# Redesigning an antibody Fv against a Lacibacter SCP2 domain-containing protein

The target is an SCP2 domain-containing protein from Lacibacter: MNNIRLNNTLSFSVEPYNGKLRFVVYENSKEYVCRIERKKAMETFLIADTASIFKGRLQLHKYNNEIAVEVKGEIVGNILLSSFKKMLSTS

The starting Fv, with heavy (HC) and light (LC) chains each numbered sequentially: VH: QVQLQQSAAELARPGASVKMSCKASGYTFTDYFMHWVKQRPGQGLEWIGYILPEEGDTEYNQNFKDKTTLTADKSSSTAYMQLNSLTSEDSAVYYCARPLSLRILDYWGQGTLVTVSA VL: DIVLTQSPASLAVSLGQRATISCRASESVTIYGLRLLNWFQQTPGQPPKLLIYGASNLQSGVPARFSGSGSGTDFSLNIHPMEEDDTAMYFCQQGRKRPVTFGGGTKLEIK

Folding the sequences together gives this model.
Amino acid sequence: MNNIRLNNTLSFSVEPYNGKLRFVVYENSKEYVCRIERKKAMETFLIADTASIFKGRLQLHKYNNEIAVEVKGEIVGNILLSSFKKMLSTS
Amino acid sequence: QVQLQQSAAELARPGASVKMSCKASGYTFTDYFMHWVKQRPGQGLEWIGYILPEEGDTEYNQNFKDKTTLTADKSSSTAYMQLNSLTSEDSAVYYCARPLSLRILDYWGQGTLVTVSA
Amino acid sequence: DIVLTQSPASLAVSLGQRATISCRASESVTIYGLRLLNWFQQTPGQPPKLLIYGASNLQSGVPARFSGSGSGTDFSLNIHPMEEDDTAMYFCQQGRKRPVTFGGGTKLEIK
Repeated sequence: MNNIRLNNTLSFSVEPYNGKLRFVVYENSKEYVCRIERKKAMETFLIADTASIFKGRLQLHKYNNEIAVEVKGEIVGNILLSSFKKMLSTS
Repeated sequence: QVQLQQSAAELARPGASVKMSCKASGYTFTDYFMHWVKQRPGQGLEWIGYILPEEGDTEYNQNFKDKTTLTADKSSSTAYMQLNSLTSEDSAVYYCARPLSLRILDYWGQGTLVTVSA
Repeated sequence: DIVLTQSPASLAVSLGQRATISCRASESVTIYGLRLLNWFQQTPGQPPKLLIYGASNLQSGVPARFSGSGSGTDFSLNIHPMEEDDTAMYFCQQGRKRPVTFGGGTKLEIK
């Protein structure tokens, strides 16, 4: 499972979970925040040029080919859309 | 449809504490941050901090960290702000505000006026 | 802290004319393409009302005569045509970096 580094201490991964997907931010290898969502629900997020998904402590904000990752109210890094799509397809 | 109903105005003495409320309706309370903003008469807006009711996570403007305590009650969909050790500098209107996301404060309560007088 | 400097502090505009309010940030409020600069209107005795979010996106229910533009550190709110209901205080606000900060405000009134 490939993690994408967000900053000096945080990384992001997508993991399979009971037929759904688990979106996890790790802090130094320990789970910090997560969200669970169905793969089908990601389709609208992936198609739009600008979109946001999730609420509360972990949110993803897409603008064109970049996804900003918000953790507990702070933008902590980004993920390229192509990398995110690859993570979804290999999970 | 989203509504933030704040508690009534407070009149307090210096050195006292006040606790005000912000009752939310029309949305899922635990899904959104609740921000608090101070406005002194004839002056601009000053951000106090926020709470995420889901787990009670808080962040404070450093200027308010020793002055304020933010809490939330999920069962009543109500956020609270307590101001301690009141001085005349604390006389202001205090707003609760809910962001949609990205700190876009799209809904505001009507404000709670705090007046501190000797 | 990101300081937002609004200009002018006060502005009088004739009915039907264009009002332009600027907001300059002490550092960029853009991150990963997201322009985290918002505009609010406030009339006396009322809470702030969101007009523009993300520099240029019109909030639902706000008249099309309001528009926003800018990027990086320099942003503008335009009102055209100016109407009587637009007499108010206007604030910019950034959401890029904690603490959240607001501009000092611009008082807009009919000339």

All structures and binding effects here are computed, not measured.

## 1. LC K97R

With the starting design as the baseline, LC K97R leaves predicted affinity about where it was. Neither lysine nor arginine at this CDR-L3 position makes a lasting contact with the target in this setting, and the lysine stays.

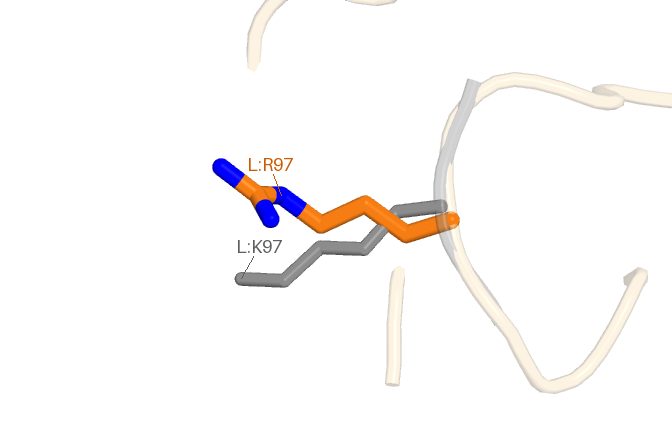
LC K97R, old side chain in gray and new in orange, with no target residue (otherwise blue) near enough to draw. In every panel, a dashed line is a polar contact in that particular model; the text counts only contacts that most of the models share.

## 2. LC I31T/R98K

In predicted binding, LC I31T/R98K is a step backward. LC Lys98 keeps the arginine's salt bridge to target Glu74, but LC Thr31 only grazes target Ile75, against which the isoleucine packs. HC Glu55 gains a salt bridge to target Lys72. The thinner hydrophobic contact is a plausible cost, though the two mutations are not separated.

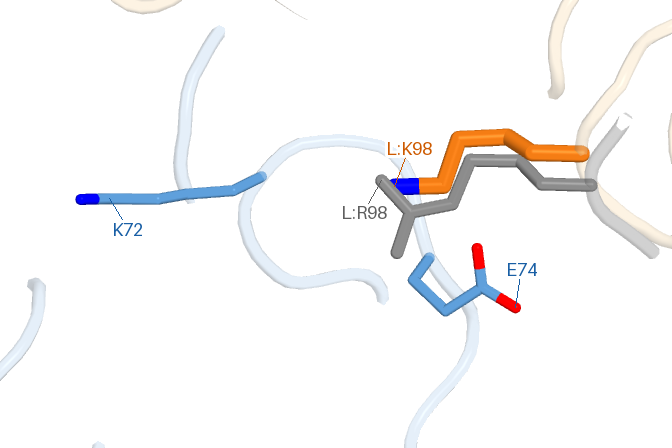
LC R98K beside target Lys72 and Glu74.

## 3. LC I31L

LC I31L is expected to make the Fv an inferior binder. Leucine still packs against target Ile75, while LC Leu34 picks up target Tyr63 and HC Asp57 forms a salt bridge with target Arg57. These contacts do not explain the loss; perhaps the β-branched isoleucine fits CDR-L1 better.

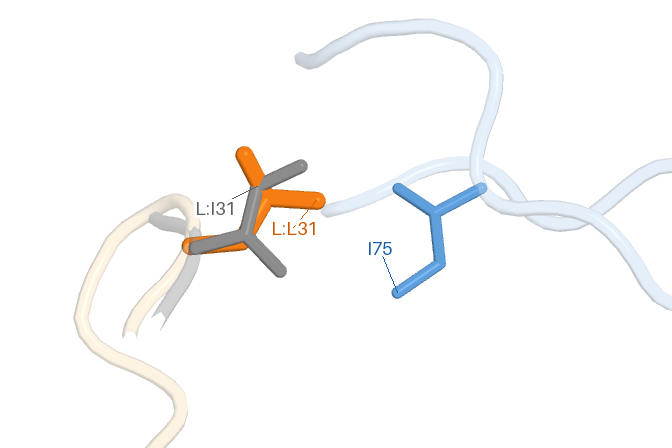
LC I31L beside target Ile75.

## 4. HC R103L/LC K97R

With HC R103L/LC K97R, computed affinity falls sharply. In the baseline, HC Arg103 in CDR-H3 hydrogen-bonds to the backbone of target Gly73, which a leucine side chain cannot do, while LC Lys97 has no stable partner. The variant cannot be placed reliably on the target, so its contacts are unknown.

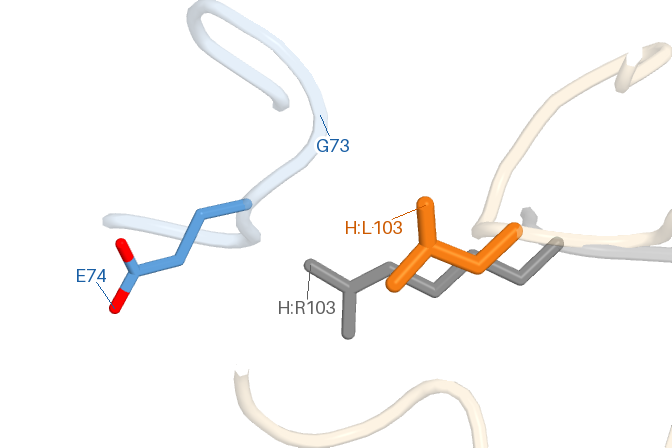
HC R103L with target Gly73 and Glu74.

## 5. HC Y50E/LC L34Y

Grafting HC Y50E/LC L34Y onto the baseline greatly loosens its modelled grip. HC Tyr50 donates a hydrogen bond to the backbone of target Lys72, and LC Leu34 brushes target His61, Tyr63, Ala68 and Ile75. Glutamate cannot replace that donor, and tyrosine may crowd the target's strands, but no trustworthy complex emerges and either mutation could be responsible.

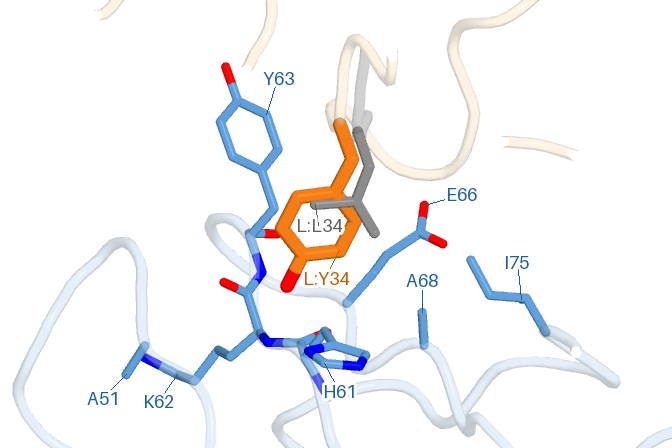
LC L34Y laid onto the baseline pose, near target His61, Tyr63, Ala68 and Ile75.

## 6. LC V29L

Relative to the baseline, LC V29L lowers predicted affinity. Neither residue holds a contact with the target, so any explanation is indirect. A longer side chain might shift CDR-L1, which presents LC Ile31 and Tyr32 to target Ile75.

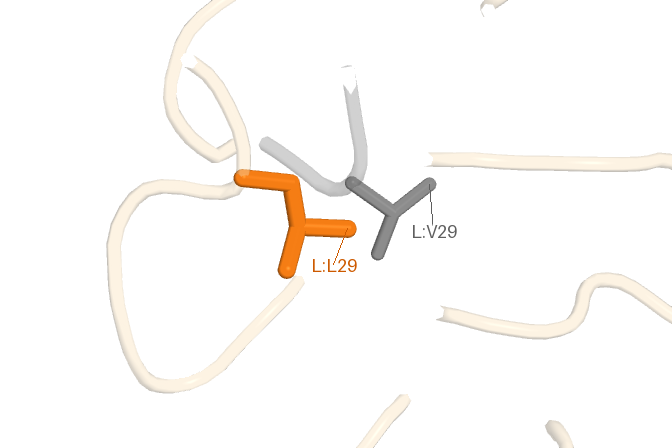
LC V29L, with no target residue close enough to draw.

## 7. HC R103L

For computed binding, HC R103L alone is a large step backward. The side chain that bonds to the target Gly73 backbone is gone, and again no dependable pose results. This mutation is thus enough to account for variant 4. In the loop as it stands, leucine apparently cannot make up for the arginine.

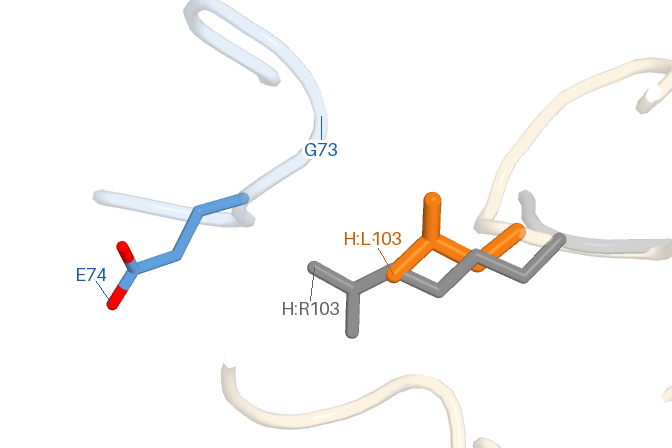
HC R103L near target Gly73 and Glu74.

## 8. HC L52W/L102F

HC L52W/L102F is predicted to make the binder far inferior to the baseline. HC Leu52 lies against target Gly56 and Arg57, and HC Leu102 against target His61 and Ile75. Aromatic rings may be too bulky at one site or both, although the variant gives no reliable structure in which to check.

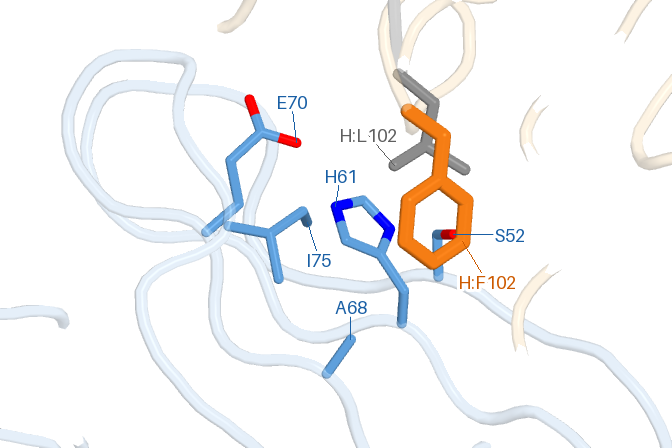
HC L102F among target Ser52, His61, Ala68, Glu70 and Ile75.

## 9. HC P99M/R103L

With HC P99M/R103L, predicted affinity rises, and this variant becomes the baseline. HC Pro99 has no persistent target contact, whereas HC Met99 and Leu103 both pack against target Gly73, replacing the arginine's hydrogen bond. HC Leu102 adds packing and a backbone hydrogen bond to target Glu70. HC Phe33 trades target Gly73 for Arg57, and HC Tyr32 lets go of target Lys55.

The leucine that is so costly alone is therefore accommodated alongside methionine. Removing the proline may let CDR-H3 resettle, so that two nonpolar side chains cover the backbone that a glycine leaves exposed. Without HC P99M tested alone, the gain belongs to the pair.

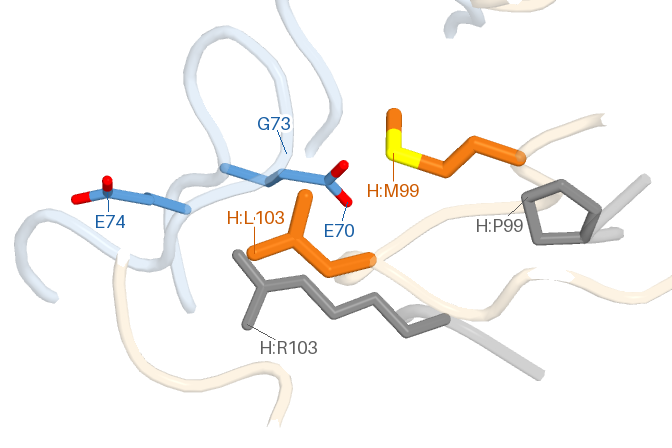
HC P99M/R103L with target Glu70, Gly73 and Glu74.

## 10. HC L52D

Adding HC L52D improves the modelled grip on the target, and the mutation is carried forward. By now HC Leu52 only skims target Gly56 and Arg57, and the aspartate likewise just reaches Arg57. HC Leu103 gains a backbone-to-backbone hydrogen bond with target Gly73, while HC Tyr50 loses its bond to target Lys72. Another acid in CDR-H2 plausibly suits this basic patch, even without a salt bridge of its own.

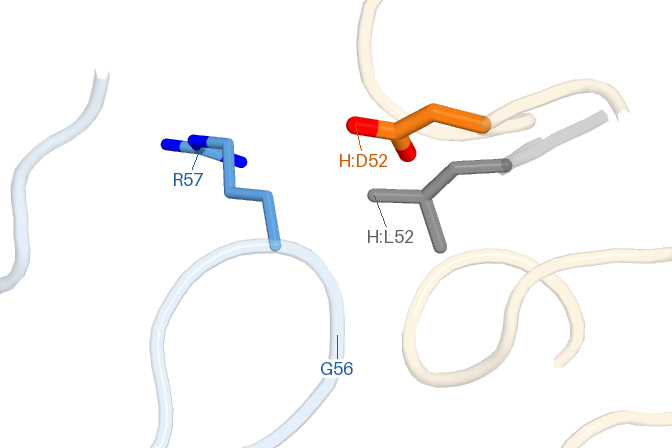
HC L52D beside target Gly56 and Arg57.

## 11. LC G33N

LC G33N keeps computed affinity roughly at baseline and is not retained. A glancing contact with target Tyr63 gives way to an equally faint one with target Asn64, suggesting that the added amide finds little to hold.

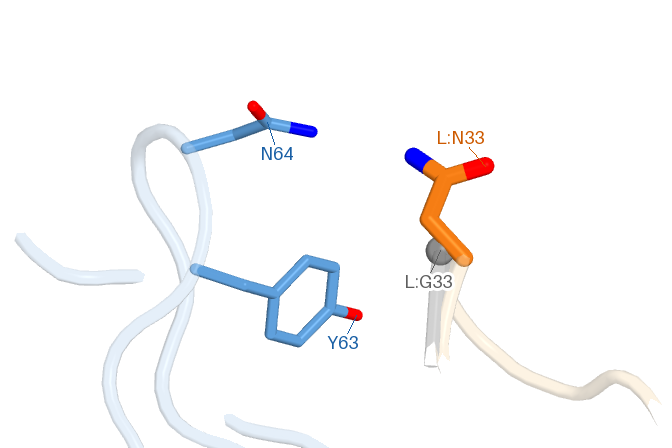
LC G33N near target Tyr63 and Asn64.

## 12. HC L100A

In predicted binding, HC L100A is neither a gain nor a loss. The leucine scarcely meets target Gln59, whereas alanine hydrogen-bonds to it through the backbone. LC Gly33 gains a backbone bond to target Tyr63, and HC Asp31 loses a salt bridge to target Lys55. The leucine side chain seems dispensable, but the baseline keeps it.

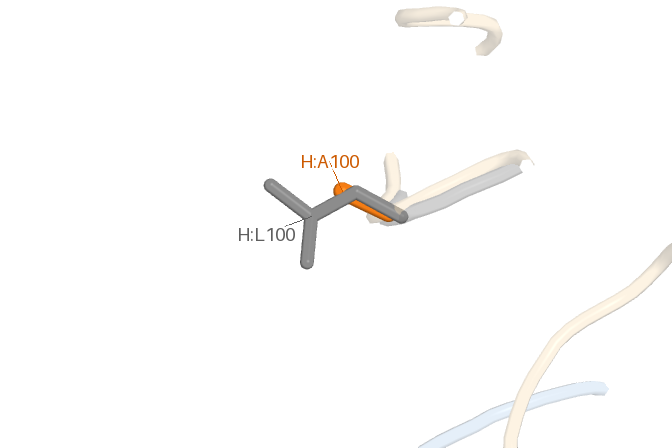
HC L100A, with no target residue within drawing range.

## 13. HC S101T

HC S101T is expected to bind on a par with the baseline, which stays unchanged. Serine lightly touches target Gln59, His61 and Glu70, and threonine hydrogen-bonds to them. The new bonds may simply repay the cost of stripping water from these polar groups.

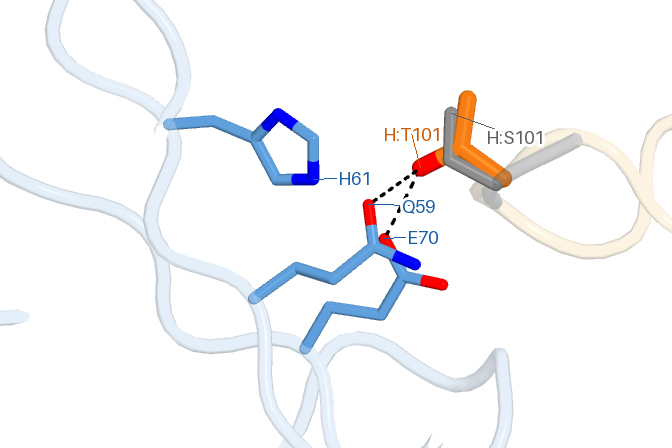
HC S101T with target Gln59, His61 and Glu70.

## 14. LC K97R

When LC K97R is made in the current baseline, computed affinity rises, and the mutation is kept. Lysine and arginine both make only marginal contact with target Glu74. Elsewhere, target Lys55 regains its hydrogen bond with HC Tyr32 and loses its salt bridge with HC Asp31. The contacts offer no clear cause. Since the same mutation is neutral in variant 1, its value appears to depend on the intervening HC changes.

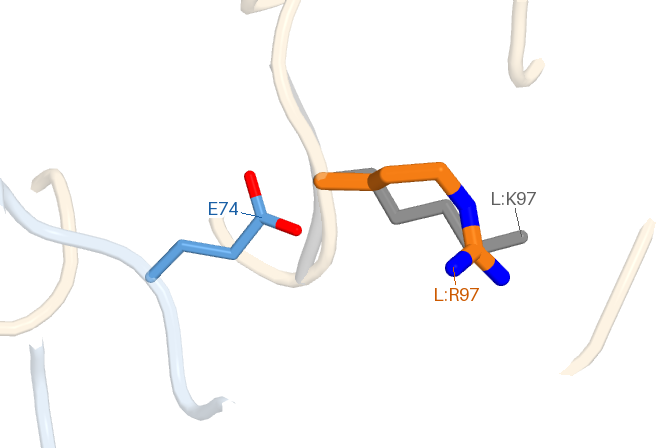
LC K97R beside target Glu74.

## 15. HC L102Q/LC G95P

Grafting HC L102Q/LC G95P onto the baseline severely weakens its predicted hold. HC Gln102 still packs against target His61 but gives up the leucine's contacts with target Glu70 and Ile75. LC Pro95 loses the glycine's slight touch on target Gly73.

HC Met99 also stops packing against that target glycine, and the backbone bonds from HC Leu103 to target Gly73 and from LC Arg98 to target Glu74 disappear. Gains at target Lys55 and Lys72 do not compensate. A polar group on a hydrophobic patch, a stiffened CDR-L3, or both could be the cause.

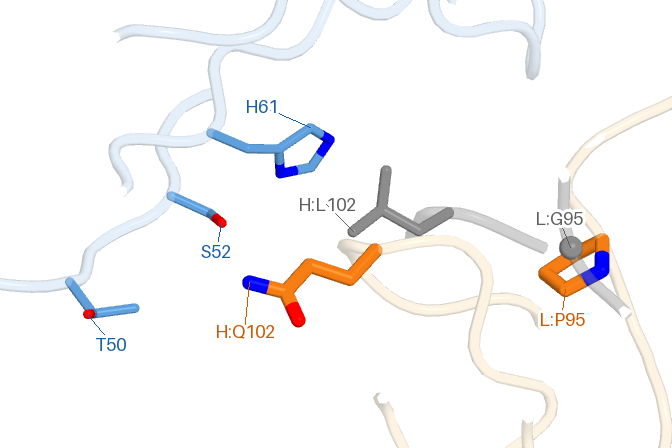
HC L102Q/LC G95P, with the baseline laid onto the new pose, near target Thr50, Ser52 and His61.

## 16. HC F33R

Against the baseline, HC F33R lowers predicted affinity steeply. The phenylalanine rests on target Gly56, Arg57 and Lys72, while the arginine variant has no convincing placement. Losing the ring and putting a positive charge between two basic residues are both likely penalties.

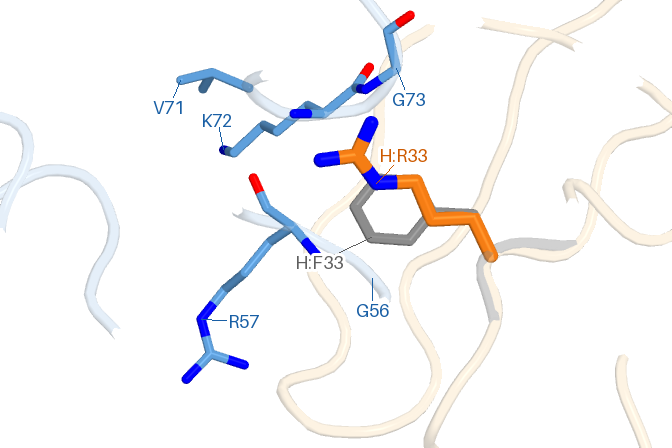
HC F33R laid onto the baseline pose, with target Gly56, Arg57, Val71, Lys72 and Gly73.

## 17. HC D31Q/M99R

In modelled binding, HC D31Q/M99R is a long step backward. HC Gln31 preserves the packing against target Lys55 and the backbone bond to target Gly56. HC Arg99 still covers target Gly73, adding a salt bridge to target Glu70 and a hydrogen bond to the target Gly56 backbone, and HC Tyr32 gains packing on target Lys55.

However, the backbone bonds from HC Leu103 to target Gly73 and from LC Arg98 to target Glu74 are lost, as in variant 15. Burying an arginine may displace them, though removing the charge of HC Asp31 could also matter.

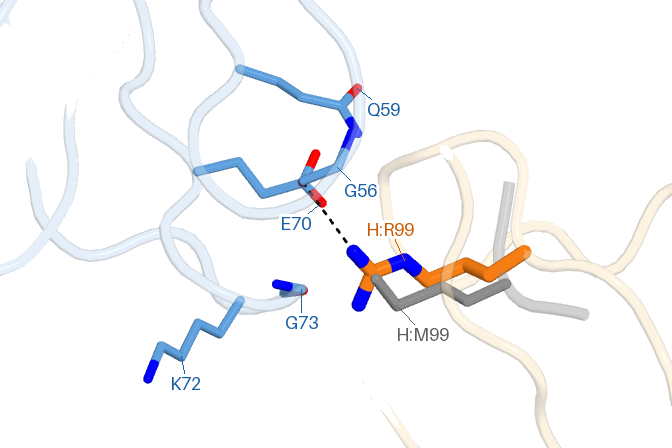
HC M99R among target Gly56, Gln59, Glu70, Lys72 and Gly73.

## The best design and what the target wants

The best design is variant 14, which carries HC L52D/P99M/R103L and LC K97R and is predicted to bind far better than the start: VH: QVQLQQSAAELARPGASVKMSCKASGYTFTDYFMHWVKQRPGQGLEWIGYIDPEEGDTEYNQNFKDKTTLTADKSSSTAYMQLNSLTSEDSAVYYCARMLSLLILDYWGQGTLVTVSA VL: DIVLTQSPASLAVSLGQRATISCRASESVTIYGLRLLNWFQQTPGQPPKLLIYGASNLQSGVPARFSGSGSGTDFSLNIHPMEEDDTAMYFCQQGRRRPVTFGGGTKLEIK

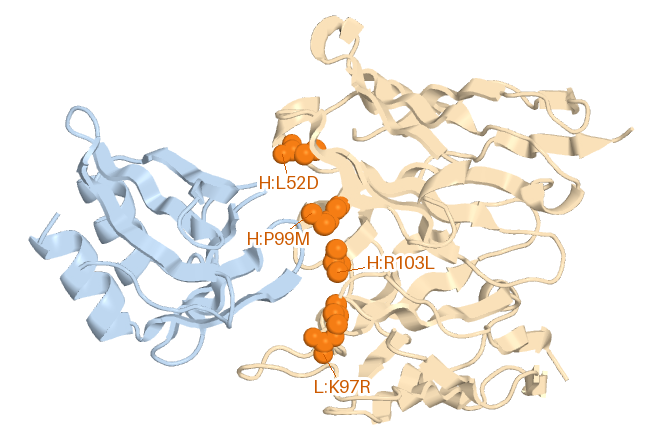
The final complex, target in pale blue and Fv in pale orange, with side chains changed from the start as orange spheres.

At the target's basic patch, the predictions favor acids around an aromatic ring. HC Glu54 pairs with target Arg35 and Arg57, HC Glu55 with target Arg57, and HC Asp57 with target Lys72. HC Asp52 lies nearby, HC Phe33 packs against the basic side chains, and HC Asp31 and Tyr32 hold the target's Lys55–Gly56 loop.

Around target Gly73 and Ile75, they favor nonpolar packing: HC Met99 and Leu103 together over the glycine, and HC Leu102 with LC Ile31, Tyr32 and Leu34 around the isoleucine. Target Glu74 takes a salt bridge from LC Arg98, with arginine also preferred at LC position 97 in this background.

The predictions argue against a positive charge at HC position 33, leucine at HC position 103 while HC Pro99 remains, and even conservative leucine swaps at LC positions 29 and 31. They also favor preserving the backbone hydrogen bonds to target Gly73 and Glu74 over collecting extra polar contacts.